# Design review of a nanobody against a DUF3987 domain-containing protein

The target was a DUF3987 domain-containing protein from Bacteroidaceae.

Target sequence: MCNQELDEQLGGIYSKLEIYAIRFCLILQIIRWACGESGLDFIDETSVRGAIELIAYFRKTAQRVQEIIHESYSLEGMPTDNIKLYKALPDDFETAEGIEVASIFGMSPDSFKRFLKDNKEKLFENYKHGKYRKIISL

Starting nanobody, numbered sequentially along the chain: QLQLVESGGGLVQAGGSLRLSCTASGSVAIMGWFRQGPGKEREFVASIDVEDGDIYYVDSVKGRFTISRDNAKNTLYLQMNSLKSEDTAVYYCAAGASPRRPGGLHWGKGTRVTVSS

The two are predicted to dock like this:
């Protein structure tokens, strides 16, 4: 069940969760009926509440998987040292802060400024003079 | 919350050796050494990536300084040989990126190294 959904395109994940909501309600009602806790004539409120909790769990899990896949696509083809640097940078930083972080990877200030320029609007937003924000949430 | 504790600094004559240590209180992705000499800006010295072991040095210390790490003790070492008066500085341990810490560098208090003529 869960393995099949991991193989699908990201855009379809949320629509499948809606389909599973109905199935979870049915499954929970039937299990509770088999345990002597409910009838079987309709889906009651307890089964709906349980299904909502299951949907929330799977949505959080799908969101984590989507974040991992998004990171992989967005960073595809980057040198490993640049990926390490990107992860080490703060979410918001000034050029001077970025230069300092880059230096621990042996990168010169000029090389870091080139990294910012080459990845403008792909990885970084320059939202104010000398201030940058990471576009890809990790 | 992350603590970096340096030790091993001191006074040494030119040509001598010192070994610096830095112990981290938690998980780190990269550790390294920076130094700040009198009247100078802080500069990078050496670093080691914790996961893959990649090592970086500034050119002025290559062949004289050796960085290493003891993973069991979560401790970074800098062996400094053939010391020159130009190596006189406060040496800072730095660490970057971990699951428990936001981006950017975390810094120790520093340990003073003085190389006399």
């Amino acid at each position: 069940m869960c393995n099949q959904e991991l193989d699908e395109q990201l855009g379809g994940i949320y629509s499948k969760l809606e389909i599973y909501a109905i199935r979870f309600c049915l499954i929970l009602q039937i299990i509770r009926w088999a345990c002597g806790e409910s009838g079987l004539d309709f889906i009651d409120e307890t089964s709906v509440r349980g299904a909502i909790e299951l949907i929330a769990y799977f949505r959080k899990t799908a969101q984590r998987v989507q974040e991992i896949i998004h990171e992989s696509y967005s960073l595809e083809g980057m040198p490993t040292d640049n990926i390490k640097l990107y992860k080490a940078l703060p979410d918001d930083f000034e050029t001077a802060e970025g230069i300092e972080v880059a230096s621990i990877f042996g990168m010169s200030p000029d090389s870091f400024k080139r990294f910012l320029k080459d990845n403008k609007e792909k990885l970084f937003e320059n939202y104010k003079h000398g201030k940058y924000r990471k576009i890809i949430s990790l | 919350q992350l603590q970096l504790v340096e030790s091993g600094g001191g006074l040494v004559q030119a040509g001598g050796s010192l070994r610096l240590s830095c112990t981290a209180s938690g998980s780190v992705a990269i550790m390294g050494w920076f130094r700040q000499g009198p009247g100078k800006e802080r500069e990078f010295v050496a670093s080691i990536d914790v996961e893959d072991g990649d090592i970086y040095y500034v050119d002025s210390v290559k062949g004289r300084f050796t960085i290493s790490r003891d993973n069991a003790k979560n401790t970074l070492y800098l062996q400094m040989n053939s010391l020159k008066s130009e190596d006189t500085a406060v040496y800072y341990c730095a660490a970057g990126a971990s699951p428990r810490r936001p981006g950017g560098l975390h810094w120790g208090k520093g340990t003073r190294v003085t190389v006399s003529s």

All structures and outcomes described here were computational predictions rather than measurements.

## Trial 1: Gly32 to Trp

According to the prediction, changing Gly32 to Trp made the binder far worse at holding the target. In the starting design, this glycine sat just after the binder's CDR1 loop and grazed target Ile104, a helix residue against which binder Ile30, Phe34, Phe44, Ser47 and Leu105 packed. With tryptophan, the binder could not be placed reliably on the target, probably because the indole ring had no room in that cluster. The starting design remained the running best.

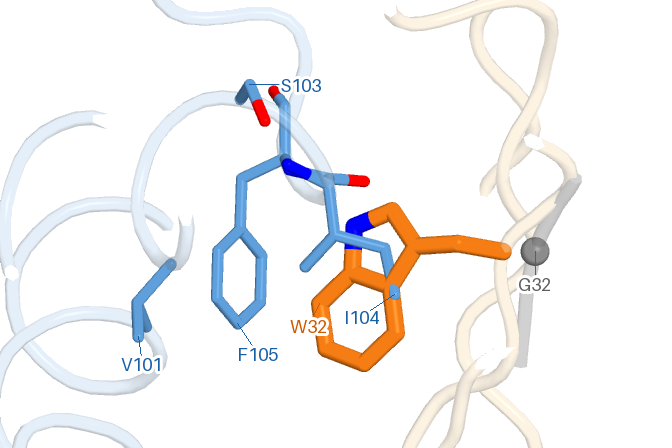
Gly32 to Trp, with the variant laid onto the earlier pose, showing the old residue in gray, the new one in orange and target Val101, Ser103, Ile104 and Phe105 in blue. Each close-up shows one of several predicted models, with close polar atoms joined by dashes; the text follows the consensus of the predictions, so the two can differ.

## Trial 2: Gly32 to Thr

The predicted outcome of Gly32 to Thr was a large loss of binding. The glycine's light contact with target Ile104 gave way to a complex too uncertain to interpret. Threonine is much smaller than tryptophan, but it branches close to the backbone, and even that bulk may have been too much here.

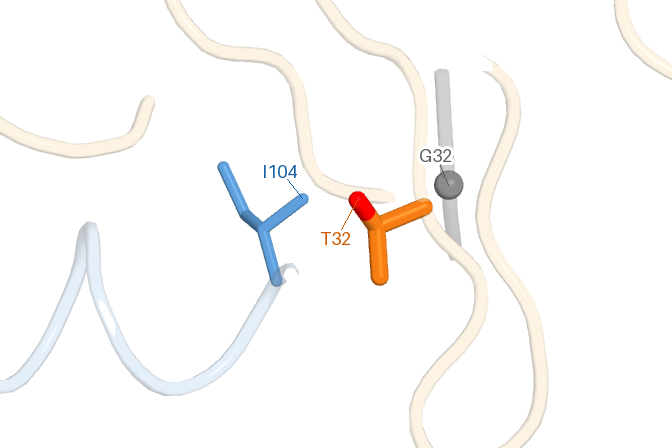
Gly32 to Thr, shown with target Ile104.

## Trial 3: Leu105 to Val

Compared with the running best, the binder carrying Leu105 to Val showed essentially no change in predicted affinity. Near the end of the binder's CDR3 loop, leucine had rested against target Glu100, Val101 and Ile104. The shorter valine reached only Glu100, to which it also made a backbone hydrogen bond.

Binder Trp107 gained a hydrogen bond to that same glutamate, while binder Arg42 lost its salt bridge to it. Packing also lapsed between binder Phe44 and target Ile104, and between binder Asp49 and target Lys84. The new hydrogen bonds may have offset these losses, and the change was not kept.

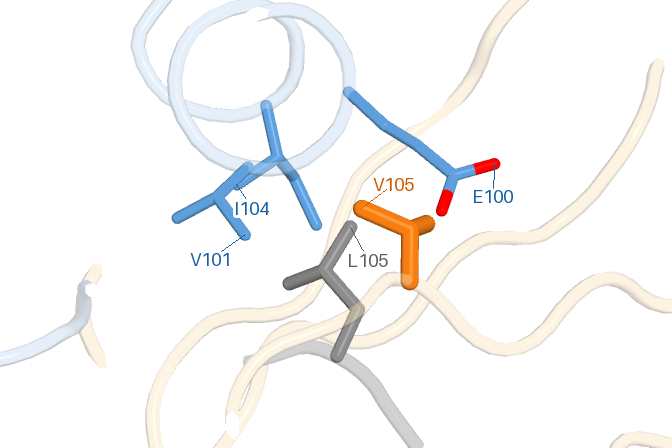
Leu105 to Val, shown with target Glu100, Val101 and Ile104.

## Trial 4: Gly32 to Leu

With Gly32 changed to Leu, modelled binding appeared greatly diminished. Leucine would ordinarily be a good hydrophobic partner for target Ile104, which the glycine had only brushed, yet no dependable arrangement of the complex emerged. Available space seemed to matter more here than matching chemistry.

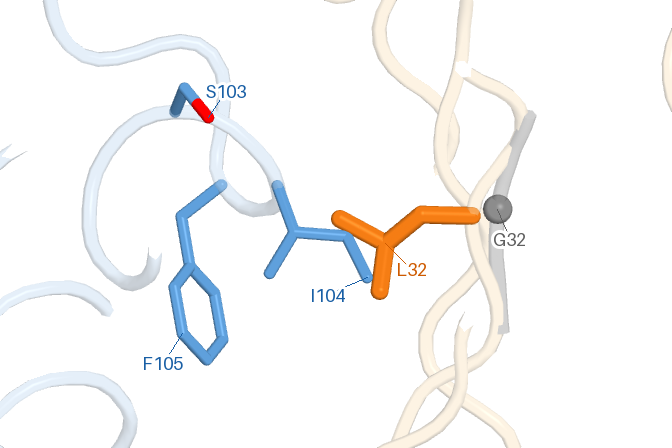
Gly32 to Leu, with the variant laid onto the earlier pose beside target Ser103, Ile104 and Phe105.

## Trial 5: Leu105 to Tyr

The prediction indicated that Leu105 to Tyr left the binder much less able to hold the target. Leucine had fitted against target Glu100, Val101 and Ile104, whereas the tyrosine variant had no trustworthy placement. Since valine had been tolerated, the likely difficulty was fitting a long, rigid ring with a polar tip into a site suited to smaller aliphatic groups.

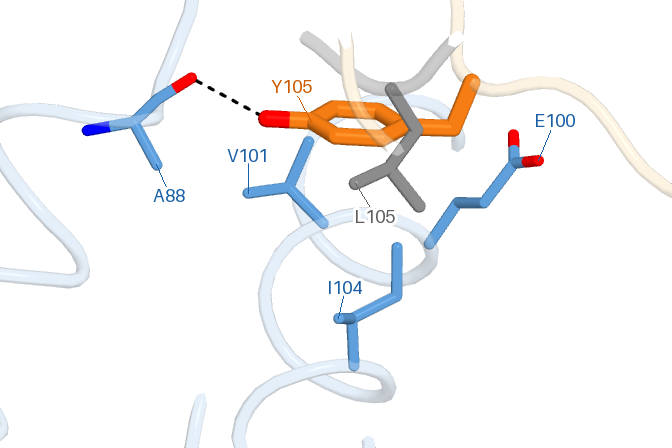
Leu105 to Tyr, shown with target Ala88, Glu100, Val101 and Ile104.

## Trial 6: Gly32 to Arg

The computed result of Gly32 to Arg was a severe loss of binding. The model did not settle on a credible complex, so no new contacts could be assigned. Arginine would have brought both bulk and charge to the spot where glycine skimmed target Ile104. Given the results with uncharged replacements, crowding was the simplest shared explanation.

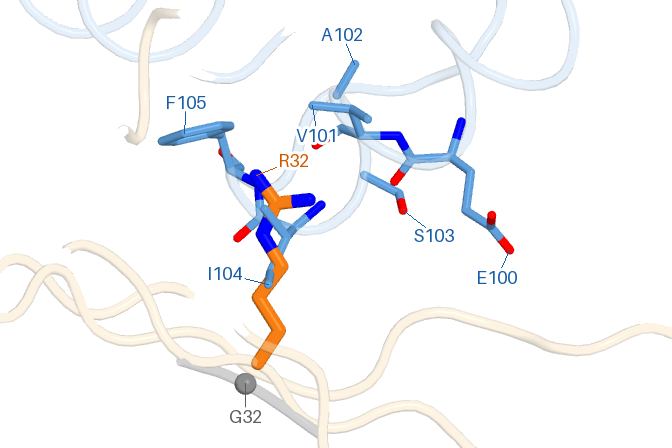
Gly32 to Arg, with the variant laid onto the earlier pose beside target Glu100 through Phe105.

## Trial 7: Arg100 to Tyr

Relative to the running best, the binder carrying Arg100 to Tyr showed a large gain in predicted affinity. Neither residue at this CDR3 position made a consistent contact with the target in this comparison, and elsewhere binder Leu105 lost its packing against target Glu100. The contacts therefore did not explain the gain. Tyrosine may have favored a more suitable loop shape, or removing a positive charge may have helped at a site containing target Lys84 and Lys87. This variant became the running best.

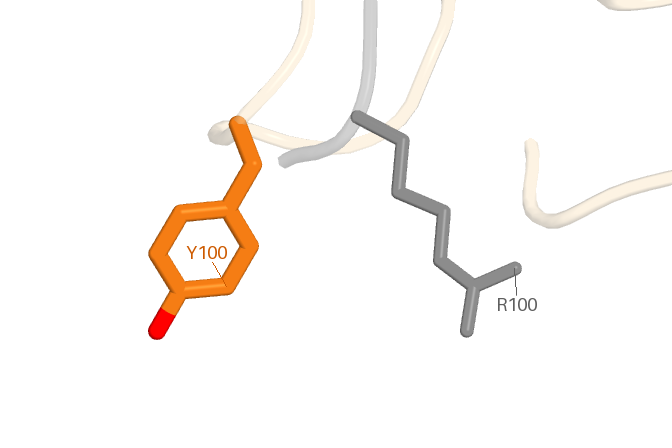
Arg100 to Tyr, with the old binder laid onto the new pose and no target residue near enough to be drawn.

## Trial 8: Gly103 to Tyr

With Gly103 changed to Tyr, binding appeared enhanced in the prediction. This CDR3 glycine had lightly touched target Lys87, Ala88, Leu89 and Pro90, where a helix runs into a loop, and tyrosine made only glancing contact with Ala88 and Pro90. Elsewhere, binder Tyr56 regained a hydrogen bond to target Asp81 that had also been seen in the starting design.

With so little direct contact, the benefit may have come from replacing a flexible glycine and steadying the loop. The change was carried forward, so the running best now had both Tyr100 and Tyr103.

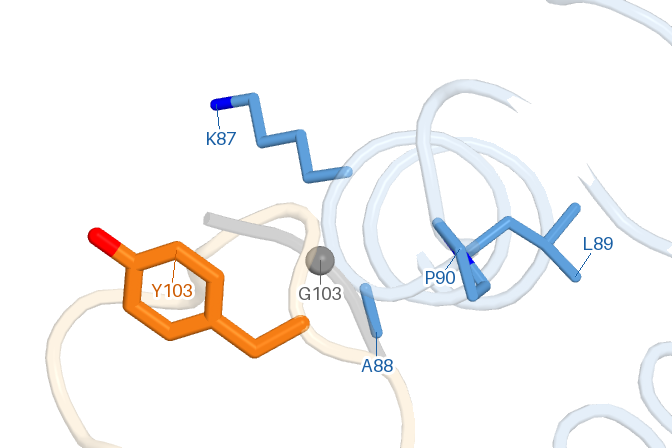
Gly103 to Tyr, shown with target Lys87, Ala88, Leu89 and Pro90.

## Trial 9: Met31 to Gly

Changing Met31 to Gly was predicted to make the binder far worse at holding the target. Both residues merely grazed target Ile104. Binder Phe34 shifted from target Glu100 to Ser103, binder Leu105 picked up target Glu100, and binder Asp54 replaced Glu51 in a salt bridge with target Lys84.

These exchanges did not obviously account for so large a loss. Methionine at this position usually points into a nanobody's core, so its removal may have loosened the structure beneath the binding surface.

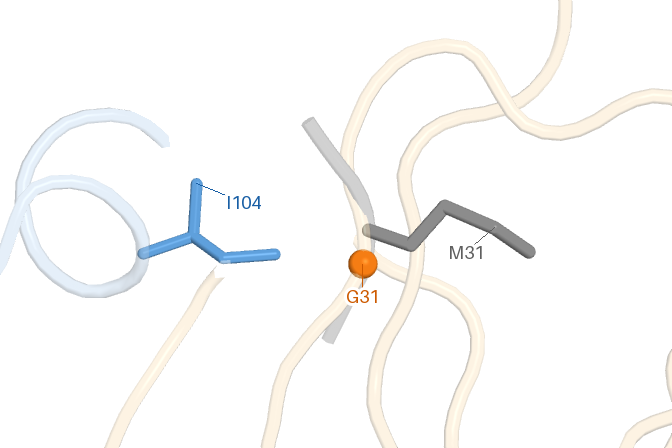
Met31 to Gly, shown with target Ile104.

## Trial 10: Gly32 to Val

The outcome of Gly32 to Val was a steep loss of predicted binding. Glycine still lay just within reach of target Ile104 in the running best, and with valine the binder's position became uncertain. Even with the new CDR3 tyrosines present, there seemed to be no room for a small branched side chain.

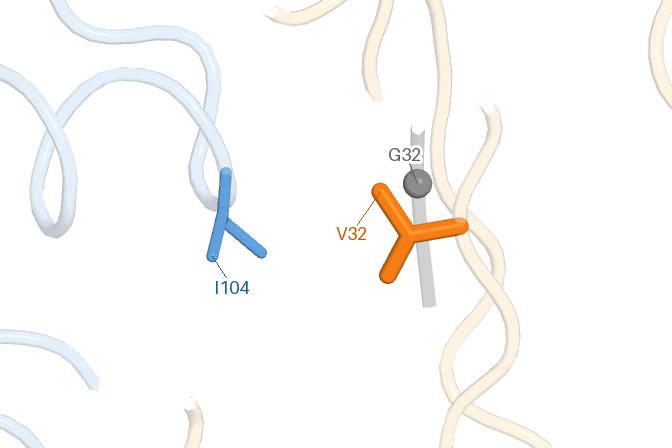
Gly32 to Val, shown with target Ile104.

## Trial 11: Pro102 to Leu

Against the running best, the binder carrying Pro102 to Leu showed a large loss of computed affinity. Proline had nestled against target loop residues Pro90 and Asp91, whereas leucine only brushed target Lys87 and Leu89. The salt bridge from binder Glu51 to target Lys84 and the hydrogen bond from binder Tyr56 to target Asp81 both disappeared, as did a like-charge approach between binder Asp49 and that aspartate. Proline's ring probably supplied both a compact packing surface and a backbone constraint that leucine could not reproduce.

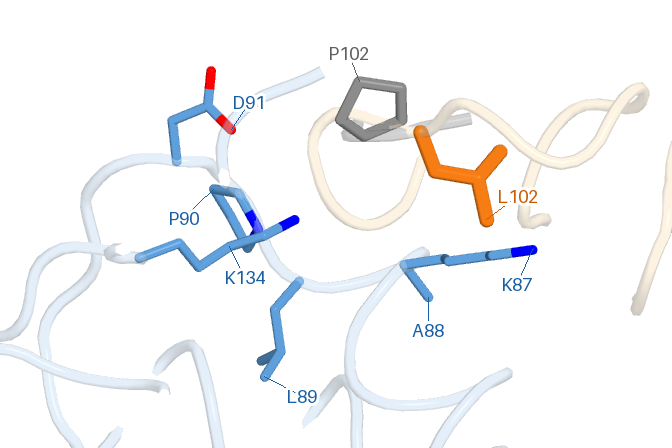
Pro102 to Leu, shown with target Lys87 through Asp91 and Lys134.

## Trial 12: Tyr56 to Leu

With Tyr56 changed to Leu, predicted binding appeared sharply diminished. From the edge of CDR2, tyrosine had hydrogen-bonded to target Asp81 and lain against target Phe105 and Gly106. Leucine retained only the Phe105 contact. Among other shifts, target Ser103 lost its packing with binder Phe44 and met binder Phe34 instead. Hydrophobicity alone seemed insufficient at a position where tyrosine offered both a flat ring and a hydroxyl able to reach the aspartate.

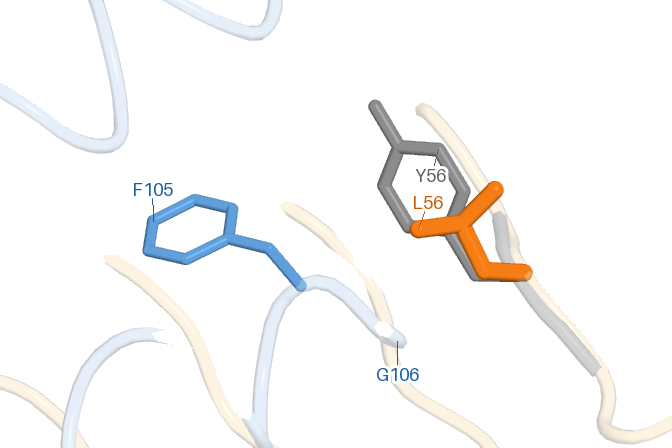
Tyr56 to Leu, with the old binder laid onto the new pose beside target Phe105 and Gly106.

## Trial 13: Arg101 to Glu

According to the model, Arg101 to Glu greatly weakened the binder's hold on the target. This CDR3 arginine had made marginal contact with target Lys87 and Ala88, and glutamate made no lasting contact. Among the wider rearrangements, binder Tyr100 stopped packing against target Lys84, and binder Tyr56 lost its hydrogen bond to target Asp81. The damage was plausibly indirect, through a change in how the loop was held.

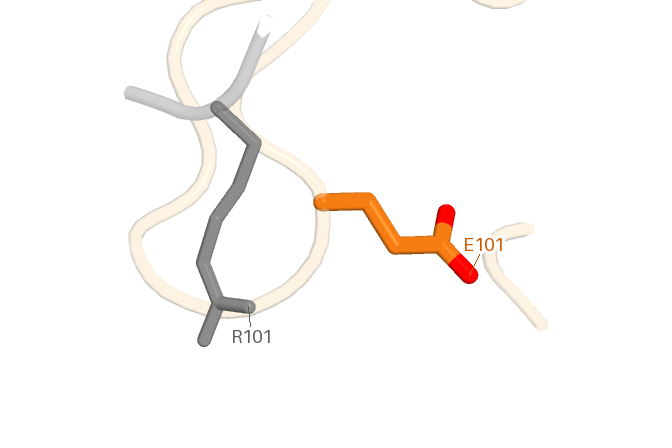
Arg101 to Glu, with the old binder laid onto the new pose and no target residue close enough to be shown.

## Trial 14: Arg101 to Val

The modelled outcome of Arg101 to Val was a major loss of binding. Valine gave up the arginine's light touch on target Lys87 and Ala88, and binder Glu51 lost its salt bridge to target Lys84. Binder Asp49 and Asp52 no longer sat near the like charge of target Asp81, and binder Phe34 and Leu105 gained packing, but this evidently did not compensate. Because a neutral replacement also fared badly, the loss of arginine itself, perhaps as a support for the loop, was a likelier cause than added negative charge.

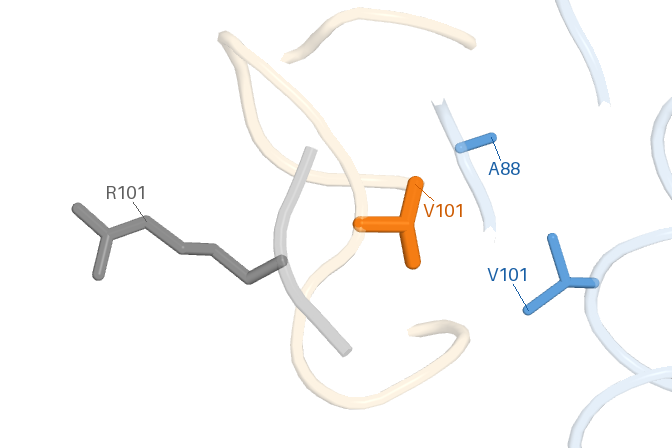
Arg101 to Val, with the old binder laid onto the new pose beside target Ala88 and Val101.

## Trial 15: Tyr100 to Pro

In comparison to the running best, the binder carrying Tyr100 to Pro showed much lower predicted affinity. Although this tyrosine had no consistent contacts when first introduced, in the running best it packed against target Lys84, Lys87, Ala88 and Phe105. Proline kept only Lys87.

Nearby, binder Pro102 lost its packing with target Asp91, while binder Tyr103 settled against target Pro90 and Asp91. The aromatic ring had probably served to span the lysines' aliphatic stems and the neighboring hydrophobic surface. Proline lacked that reach and may also have bent the loop.

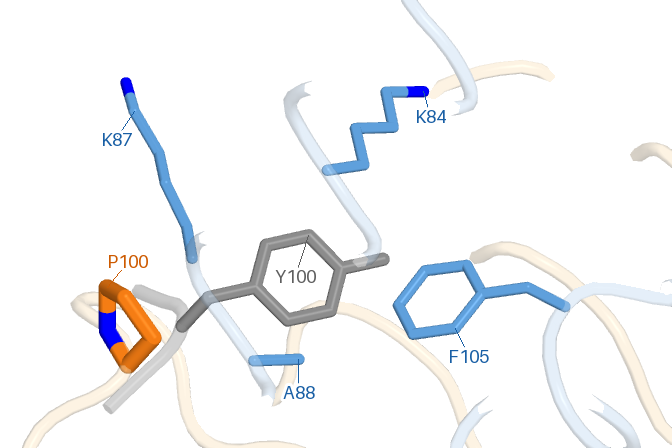
Tyr100 to Pro, shown with target Lys84, Lys87, Ala88 and Phe105.

## The design carrying Arg100 to Tyr and Gly103 to Tyr

The best design overall combined Arg100 to Tyr with Gly103 to Tyr. It was predicted to bind far better than the starting nanobody, and its interface was modelled with confidence.

Final sequence: QLQLVESGGGLVQAGGSLRLSCTASGSVAIMGWFRQGPGKEREFVASIDVEDGDIYYVDSVKGRFTISRDNAKNTLYLQMNSLKSEDTAVYYCAAGASPYRPYGLHWGKGTRVTVSS

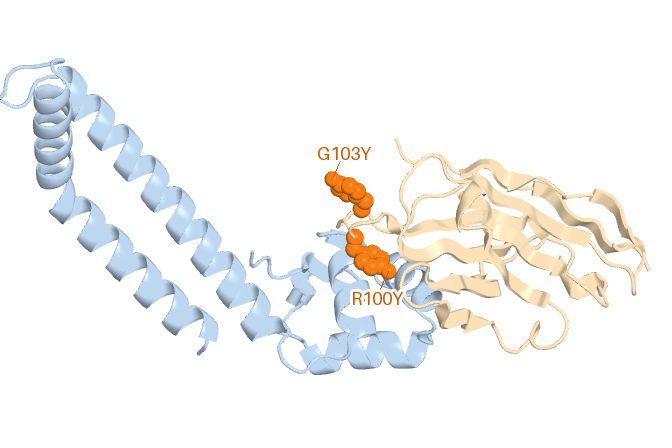
The whole final complex, with the target in pale blue, the binder in pale orange and the side chains introduced by Arg100 to Tyr and Gly103 to Tyr as orange spheres.

## What the predictions favored for this target

The predictions favored a close hydrophobic fit around target Ile104, supplied by binder Ile30, Phe34, Phe44 and Leu105, with binder Ser47 hydrogen-bonding to its backbone. That fit appeared to need glycine at binder position 32, where Trp, Thr, Leu, Arg and Val were all strongly disfavored. Binder position 105 accepted aliphatic leucine or valine, but not tyrosine.

Tyrosine was favored at binder position 56, where it linked target Asp81 with Phe105 and Gly106, and at binder position 100, where it covered target Lys84, Lys87, Ala88 and Phe105. It also helped at binder position 103, despite little direct contact. Binder Pro102 suited the target loop at Pro90 and Asp91.

The polar contacts included salt bridges from binder Arg42 to target Glu100 and from binder Asp49, Glu51 and Asp52 to target Lys84, along with a backbone hydrogen bond between binder Gly104 and target Ala88. None of these was tested directly, and the binder's acidic patch also lay near target Asp81, so more negative charge would not necessarily help.

Besides crowding the binder around target Ile104, the changes to avoid were those that replaced binder Tyr56, Tyr100 or Pro102 with residues that covered less of the target. The predictions also favored keeping binder Met31 and Arg101, which scarcely met the target but were costly to replace.